The target was tetratricopeptide repeat protein 36 from bdelloid rotifers (Bdelloidea), or possibly one domain of it. Its binding site lay mostly on helices, where a cluster of asparagines and glutamines was flanked by hydrophobic and charged side chains. All structures and binding effects described here were computed, and none was measured.

Target sequence: MATFTDNDKYVLNAIFNPNYPLDFDKEPPSSSSDSIDLENAKQSLEIKKLEEEGVRLAEQNHLIEAIEHFSRAIALNPQNPSAYNNRAQAYQLLSKTDEAMVDLSTAIDLTSNGKNNQKILSLALTQRGVLHRLLGDEKASLDDFTQAAELGSAFAKQQILLLNPYAAACNQMLSKMMKKMSCTS

Starting sequence of the 67-residue minibinder: MSKEERNKMYKAKFKERMAEIKKRREERKAEGKKSVEEVEKESAEEEERLRTVYGMRQNIDPDAPSD

Predicted structure:
Amino acid sequence: MATFTDNDKYVLNAIFNPNYPLDFDKEPPSSSSDSIDLENAKQSLEIKKLEEEGVRLAEQNHLIEAIEHFSRAIALNPQNPSAYNNRAQAYQLLSKTDEAMVDLSTAIDLTSNGKNNQKILSLALTQRGVLHRLLGDEKASLDDFTQAAELGSAFAKQQILLLNPYAAACNQMLSKMMKKMSCTS
Amino acid sequence: MSKEERNKMYKAKFKERMAEIKKRREERKAEGKKSVEEVEKESAEEEERLRTVYGMRQNIDPDAPSD
């Protein structure tokens, strides 16, 4: 049985009815829980702005500045997996593989608990799979790509084929057998 | 510009730049100034950088199209 305060009803109406007029001159009843929800919403918008600017900087190859913006986003909410993924990718572009690996592992840990983070989890697993391949750990790379492929990453699916020499060898043998069978008739 | 139109623009730009990298790779091989192996390595690094940056857009936008 759920009960809503007057402030809860005011906020829900604003969210679900975009034409509902917002009356900022009308002060809702004070509630510390309602104040925390509004502050979290403002913080989420600020974090999104930091990440968008960080991506813009990375697109211009301003990687150190991009990392600073992602780090500020993390400082505002250390539970934000998107900012860890972004910072890891910027670290990778700088060849800072250890730092990238730490951030990717953090993003994966944060997204393993939530249903709503499957896209971010897929991206993190894909990128960690790339880093493991670069480090020569083909088993860890294949494990990460397999999980990312199950979550829908087309890139991870392609990487599995490249990392699985048994499947590649079987495909090569089948191709040779099919050519030989054509030639013998 | 709507969010959907912006995401279409980013994907189109990503595909266009990827095609440019592949075209330049073949032109550079034909020029013969560097070995085929060097051209392939440099081109693969450029593709990886572009894919990594495009992935950042996907991280912050849940509606962005997948790779």

The binder engaged the site mainly through its second helix. Its M56 lay against target V55, A58, N86, Q89 and A90, its N59 hydrogen-bonded to the amide cluster, and the backbone of the following loop bonded to target K119. Each mutant was made from, and compared with, the best design up to that point, called the parent sequence.

## Mutant 1: R51W

Binder R51, in the second helix, rested against target F155. Replacing it with tryptophan left predicted affinity about the same, and the change was not kept. The binder shifted, and the indole reached target L123, T126 and Q127 as well as F155. The added contact may have been offset elsewhere, since binder N59 lost a backbone hydrogen bond to target S82.

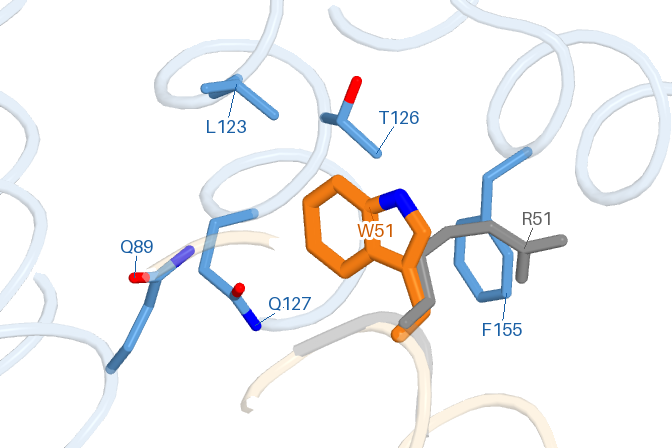
R51W near target L123, T126, Q127 and F155, with the old binder overlaid on the new pose (old side chain gray, new orange, target residues blue). In every panel, a dashed line is a polar contact in that particular model; the text goes by what most predictions agree on, which may be fewer bonds.

## Mutant 2: R51Q

The same arginine, with its contact to target F155, was changed to glutamine. Predicted affinity decreased, so R51 stayed. The pose moved, and Q51 found no lasting partner. Glutamine probably offered too little reach and flat surface to cover the phenyl ring as arginine and tryptophan had.

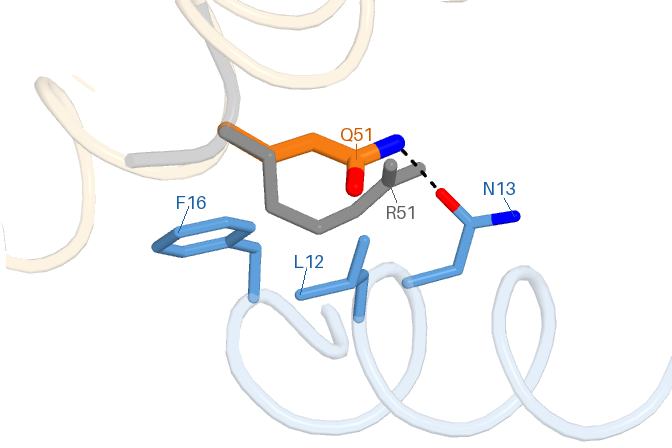
R51Q with target L12, N13 and F16, the old binder overlaid on the new pose.

## Mutant 3: E48D

Binder E48, a second-helix residue hydrogen-bonded to target Q92, was shortened to aspartate. This mutant was expected to be a stronger binder and became the parent sequence. In the altered pose, D48 only grazed target V130, and the bond from binder N59 to target S82 was gone. These contacts did not explain the gain.

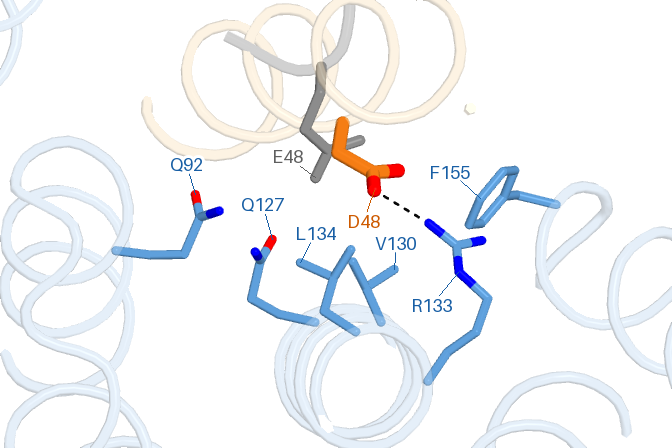
E48D beside target Q92, V130 and R133.

## Mutant 4: D67E

The binder's last residue, D67, brushed target S153, A154 and F155 from the terminal loop. Lengthening it to glutamate made no appreciable difference to predicted affinity, and aspartate was retained. E67 had no persistent contact, suggesting that those light touches contributed little.

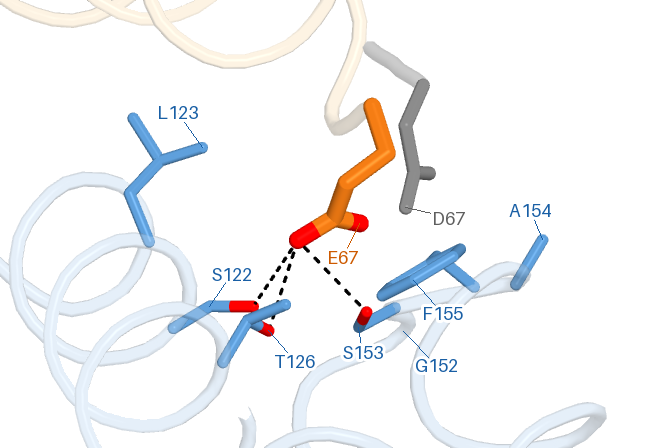
D67E near target S153, A154 and F155.

## Mutant 5: A44Q

Glutamine replaced binder A44, a second-helix residue with no stable contact to the target. Predicted affinity was essentially unchanged, and the parent sequence kept alanine. The longer side chain reached target R133, but contact between two flexible polar groups was apparently worth little here.

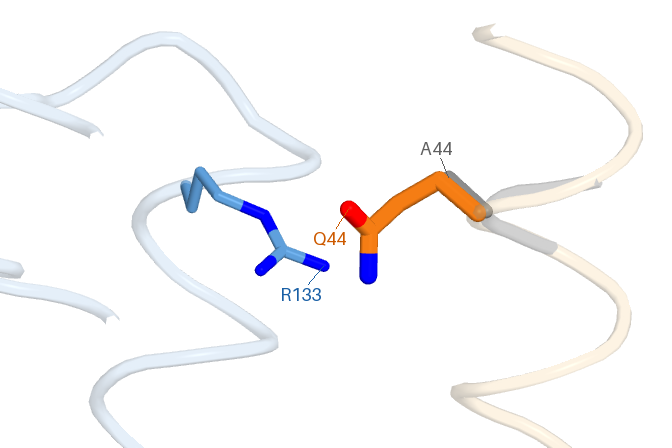
A44Q and target R133, the old binder overlaid on the new pose.

## Mutant 6: R57K

Binder R57, late in the second helix, lay against target V55 and formed a salt bridge with target E59. With lysine there, the design was expected to be a weaker binder and was set aside. K57 preserved both interactions, but the binder shifted, gaining contacts through R49 and M56 while its R51 left target F155. Charge alone seemed insufficient: arginine's broad guanidinium group may have held the helix in a better position.

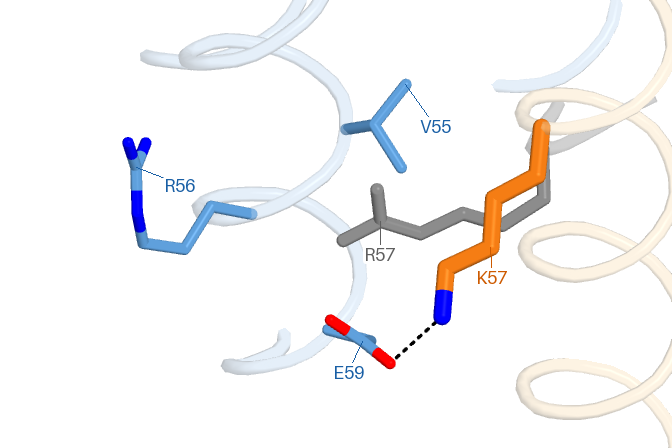
R57K beside target V55, R56 and E59.

## Mutant 7: N59K

Near the end of the second helix, binder N59 hydrogen-bonded to target N85, N86 and Q89. Changing it to lysine caused a large decrease in predicted affinity, so asparagine remained. The mutant could not be placed reliably on the target. An amide both donates and accepts hydrogen bonds, whereas lysine only donates, and its length and charge probably suited this cluster poorly.

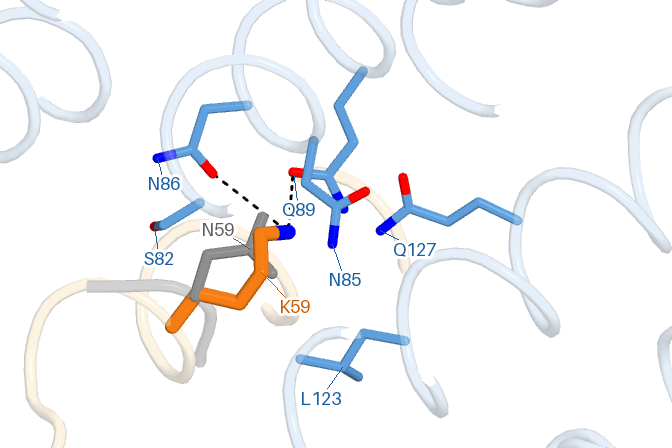
N59K among target S82, N85, N86 and Q89.

## Mutant 8: R57W

Tryptophan took the place of binder R57, the partner of target V55 and E59. Predicted affinity fell sharply, and the change was discarded. No dependable binding arrangement emerged. A neutral indole could not supply the salt bridge, and its bulk may also have been hard to accommodate.

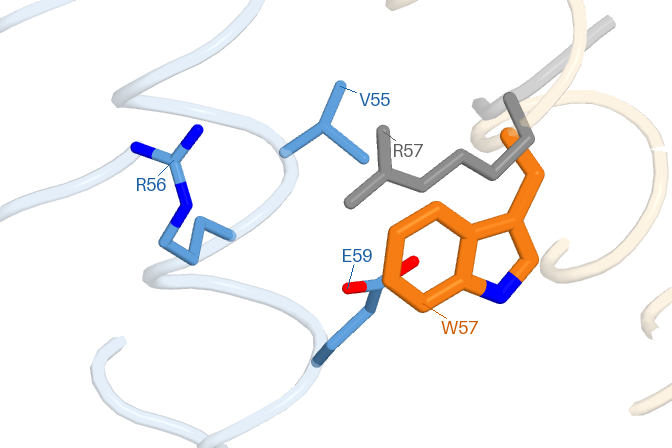
R57W overlaid on the parent's pose, near target V55, R56 and E59.

## Mutant 9: D67G

Binder D67, in light contact with target S153, A154 and F155, was reduced to glycine. The result was a decrease in predicted affinity, and D67 stayed. The pose changed, with G67 making no sustained contact. Because glutamate had lost the same contacts without penalty, the cost may have come from removing negative charge or loosening the tail.

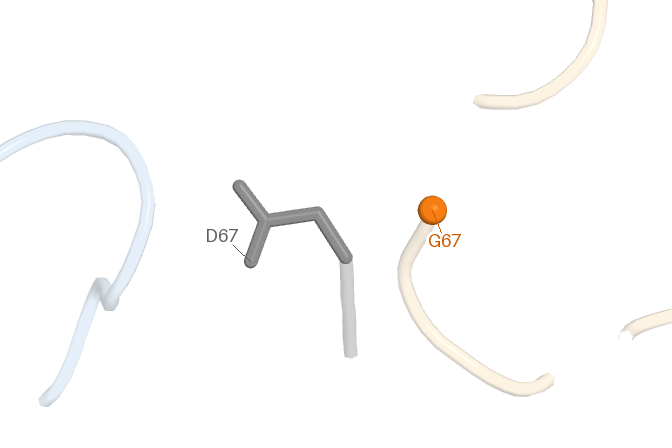
D67G, with the old binder overlaid on the new pose and no target residue close enough to draw.

## Mutant 10: D48F

Binder D48, which only just reached target V130, was changed to phenylalanine. This mutant was expected to bind more weakly and was not carried forward. The ring did settle against target Q92 and V130 as the binder moved. Since aspartate had fared better than both glutamate and phenylalanine, a short acidic side chain appeared to matter more than added contact.

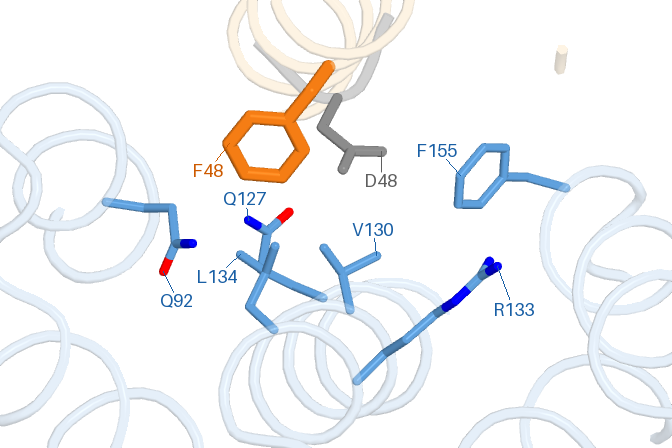
D48F beside target Q92, V130 and R133.

## Mutant 11: R57N

Binder R57, spanning target V55 and E59, was next changed to asparagine. Predicted affinity decreased greatly, leaving the parent sequence in place. The model gave no trustworthy pose. Together with lysine and tryptophan, this short, neutral residue suggested that the position needed both reach and positive charge, best supplied by arginine.

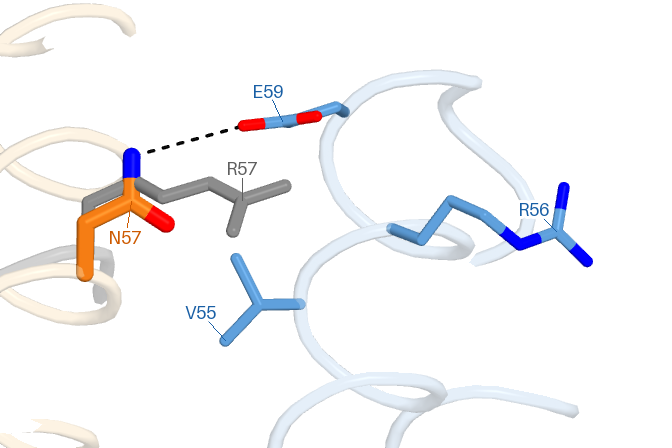
R57N near target V55, R56 and E59.

## Mutant 12: N59W

Tryptophan was substituted for binder N59, the hydrogen-bond partner of target N85, N86 and Q89. The mutant was expected to be a much weaker binder and was dropped. Its position on the target was uncertain. Like lysine, tryptophan was probably too large for the space and unable to reproduce the amide's bonding pattern.

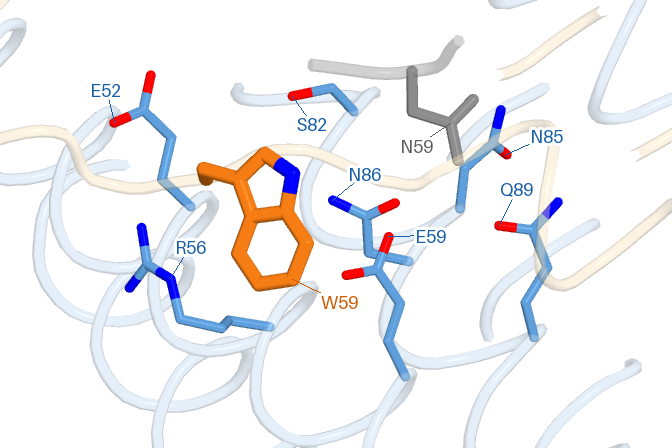
N59W overlaid on the parent's pose, among target S82, N85, N86 and Q89.

## Mutant 13: D61W

Binder D61, in the loop just past the second helix, made glancing contact with target K119. When it became tryptophan, predicted affinity dropped steeply, so aspartate was kept. No reliable pose was obtained, and so faint an original contact did not account for the loss. Aspartate may have helped shape the loop, or the indole may have crowded the interface.

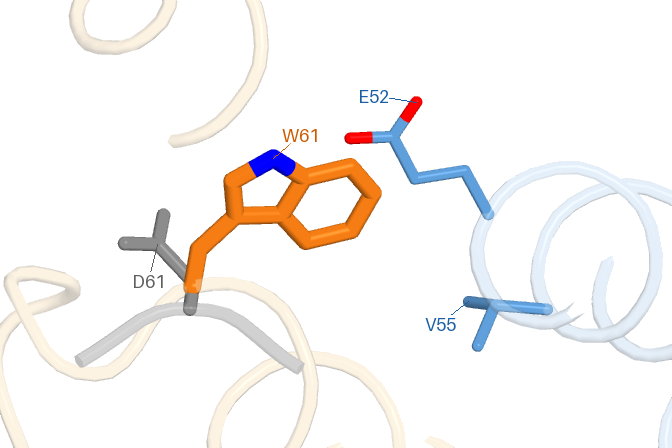
D61W near target E52 and V55.

## Mutant 14: G55S

Serine replaced binder G55, which sat within the second helix and scarcely met target Q89 and L123. Predicted affinity increased greatly, and this mutant, carrying E48D/G55S, became the parent sequence. S55 hydrogen-bonded to target Q89. The pose also shifted and brought in the first helix: binder R6 met target P21, while binder Y10 lay against target Y20 and bonded to target E59. Binder I60 lost its contact with target V55. The gain plausibly reflected the new interactions, perhaps helped by removing a flexible glycine from a helix.

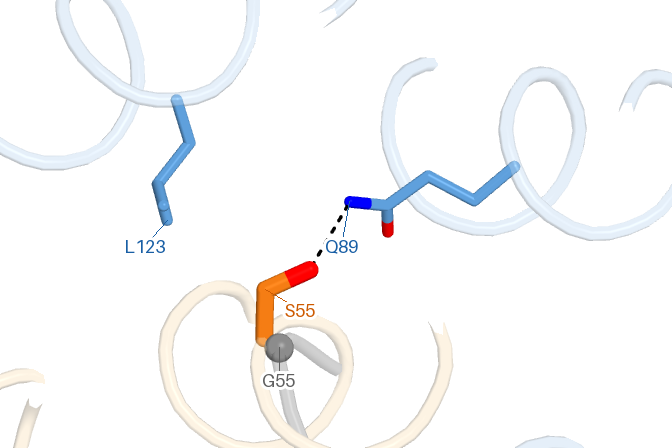
G55S beside target Q89 and L123, the old binder overlaid on the new pose.

## Mutant 15: R17Q/A44Q/R51Y/I60Y

Four binder residues changed together. In the first helix, R17 had skimmed target I15. In the second, A44 had no regular partner, R51 rested on target F155, and I60 lay against target E51 and E52. Predicted affinity increased, and all four changes entered the parent sequence.

Q17 made no lasting contact, while Q44 met target R133 and hydrogen-bonded to target Q159. Y51 covered target T126 and F155, and Y60 spread across target K48, E51, E52 and V55. In the shifted pose, binder V53, M56 and Q58 gained interactions with target L93, F70 and K119, respectively, while binder Y10 left target F16, P18 and Y20. The broad tyrosine rings may have improved the fit, but no single change could be credited. A44Q alone had been neutral in an earlier parent sequence.

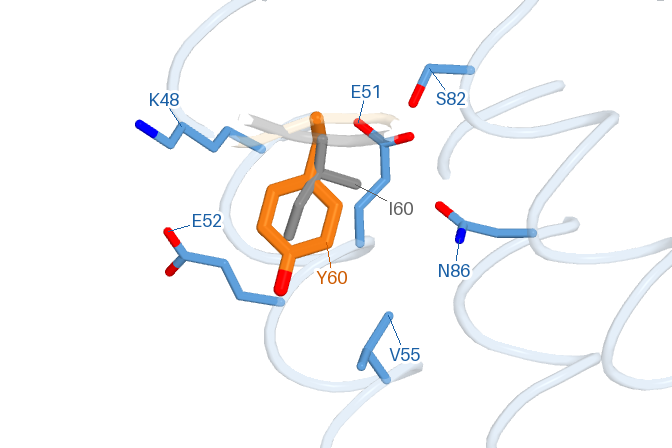
I60Y among target K48, E51, E52 and V55.

## Mutant 16: K34E

Binder K34, a loop residue with no consistent target contact, had its charge reversed by a change to glutamate. Predicted affinity stayed about level, and lysine was retained. E34 likewise did not engage the target, which probably explained the tolerance.

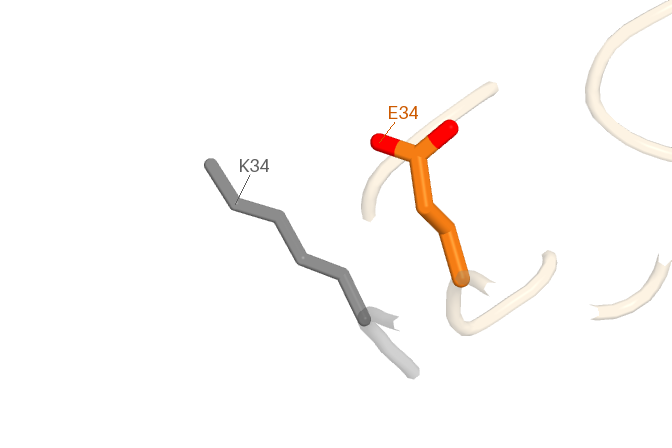
K34E, with no target residue near enough to be shown.

## Mutant 17: D48M/Y51E/M56Q/D67E

These changes involved three second-helix residues and the tail. Binder D48 by now lay against target V130 and formed a salt bridge with target R133, and binder Y51 covered target T126 and F155. Binder M56 nestled among target V55, A58, F70 and Q89, with a backbone hydrogen bond to target N86, while binder D67 bonded to the backbone of target F155.

The mutant was expected to be a far weaker binder and was rejected. It had no well-defined placement on the target. Losing a salt bridge, an aromatic contact and a hydrophobic anchor could each have contributed, but their effects could not be separated.

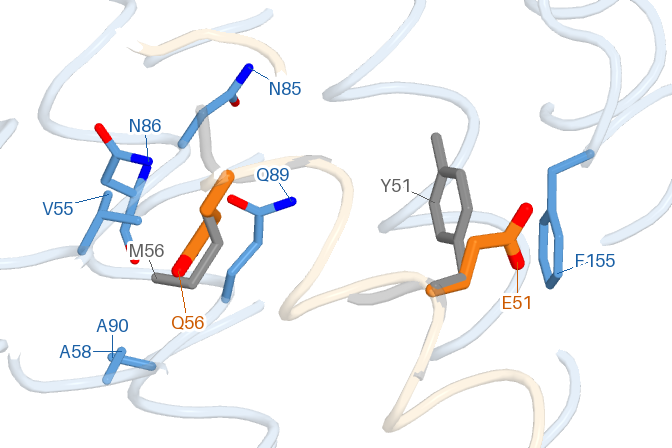
M56Q and Y51E overlaid on the parent's pose, near target V55, A58, N86, Q89 and F155.

## The resulting design and its interface

The best design was mutant 15, which carried R17Q/A44Q/E48D/R51Y/G55S/I60Y relative to the start. It was expected to be a much stronger binder than the starting sequence, and its interface was modelled with confidence.

Final sequence: MSKEERNKMYKAKFKEQMAEIKKRREERKAEGKKSVEEVEKESQEEEDRLYTVYSMRQNYDPDAPSD

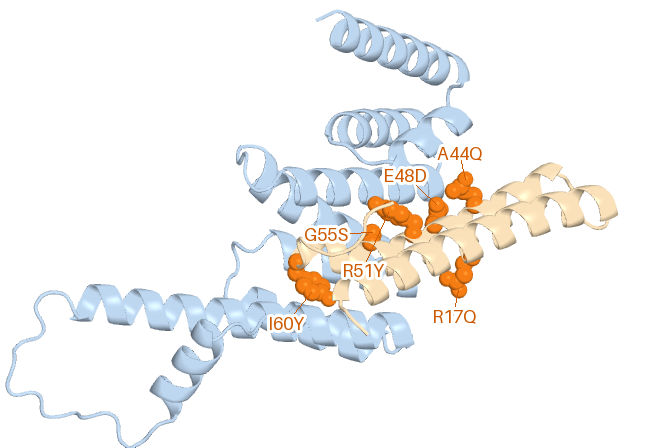
The whole final complex, with the target pale blue, the binder pale orange and side chains that differ from the start as orange spheres.

The predictions favored a helix that presented compact polar side chains to the target's amide cluster: serine at binder position 55 for target Q89, and asparagine at 59 for target N85 and Q89. They also favored arginine at binder position 57, paired with target E59, and a short acid at 48, near target V130 and R133. The best model placed binder M56 against target V55, A58 and F70, binder Y51 over target F155, and binder Y60 along the target helix from K48 to V55, although none of these three residue choices was tested in isolation. At the binder's tail, aspartate was preferred to tryptophan at 61, and an acid to glycine at 67.

By the same predictions, the binder changes to avoid were long or bulky residues at 59, loss of arginine and especially of positive charge at 57, glutamine at 51, phenylalanine at 48, and the combined removal of the acid, ring and methionine at 48, 51 and 56. Added bulk did not reliably raise predicted affinity, and the modelled site favored side chains matched to their partners in length, charge and hydrogen bonding.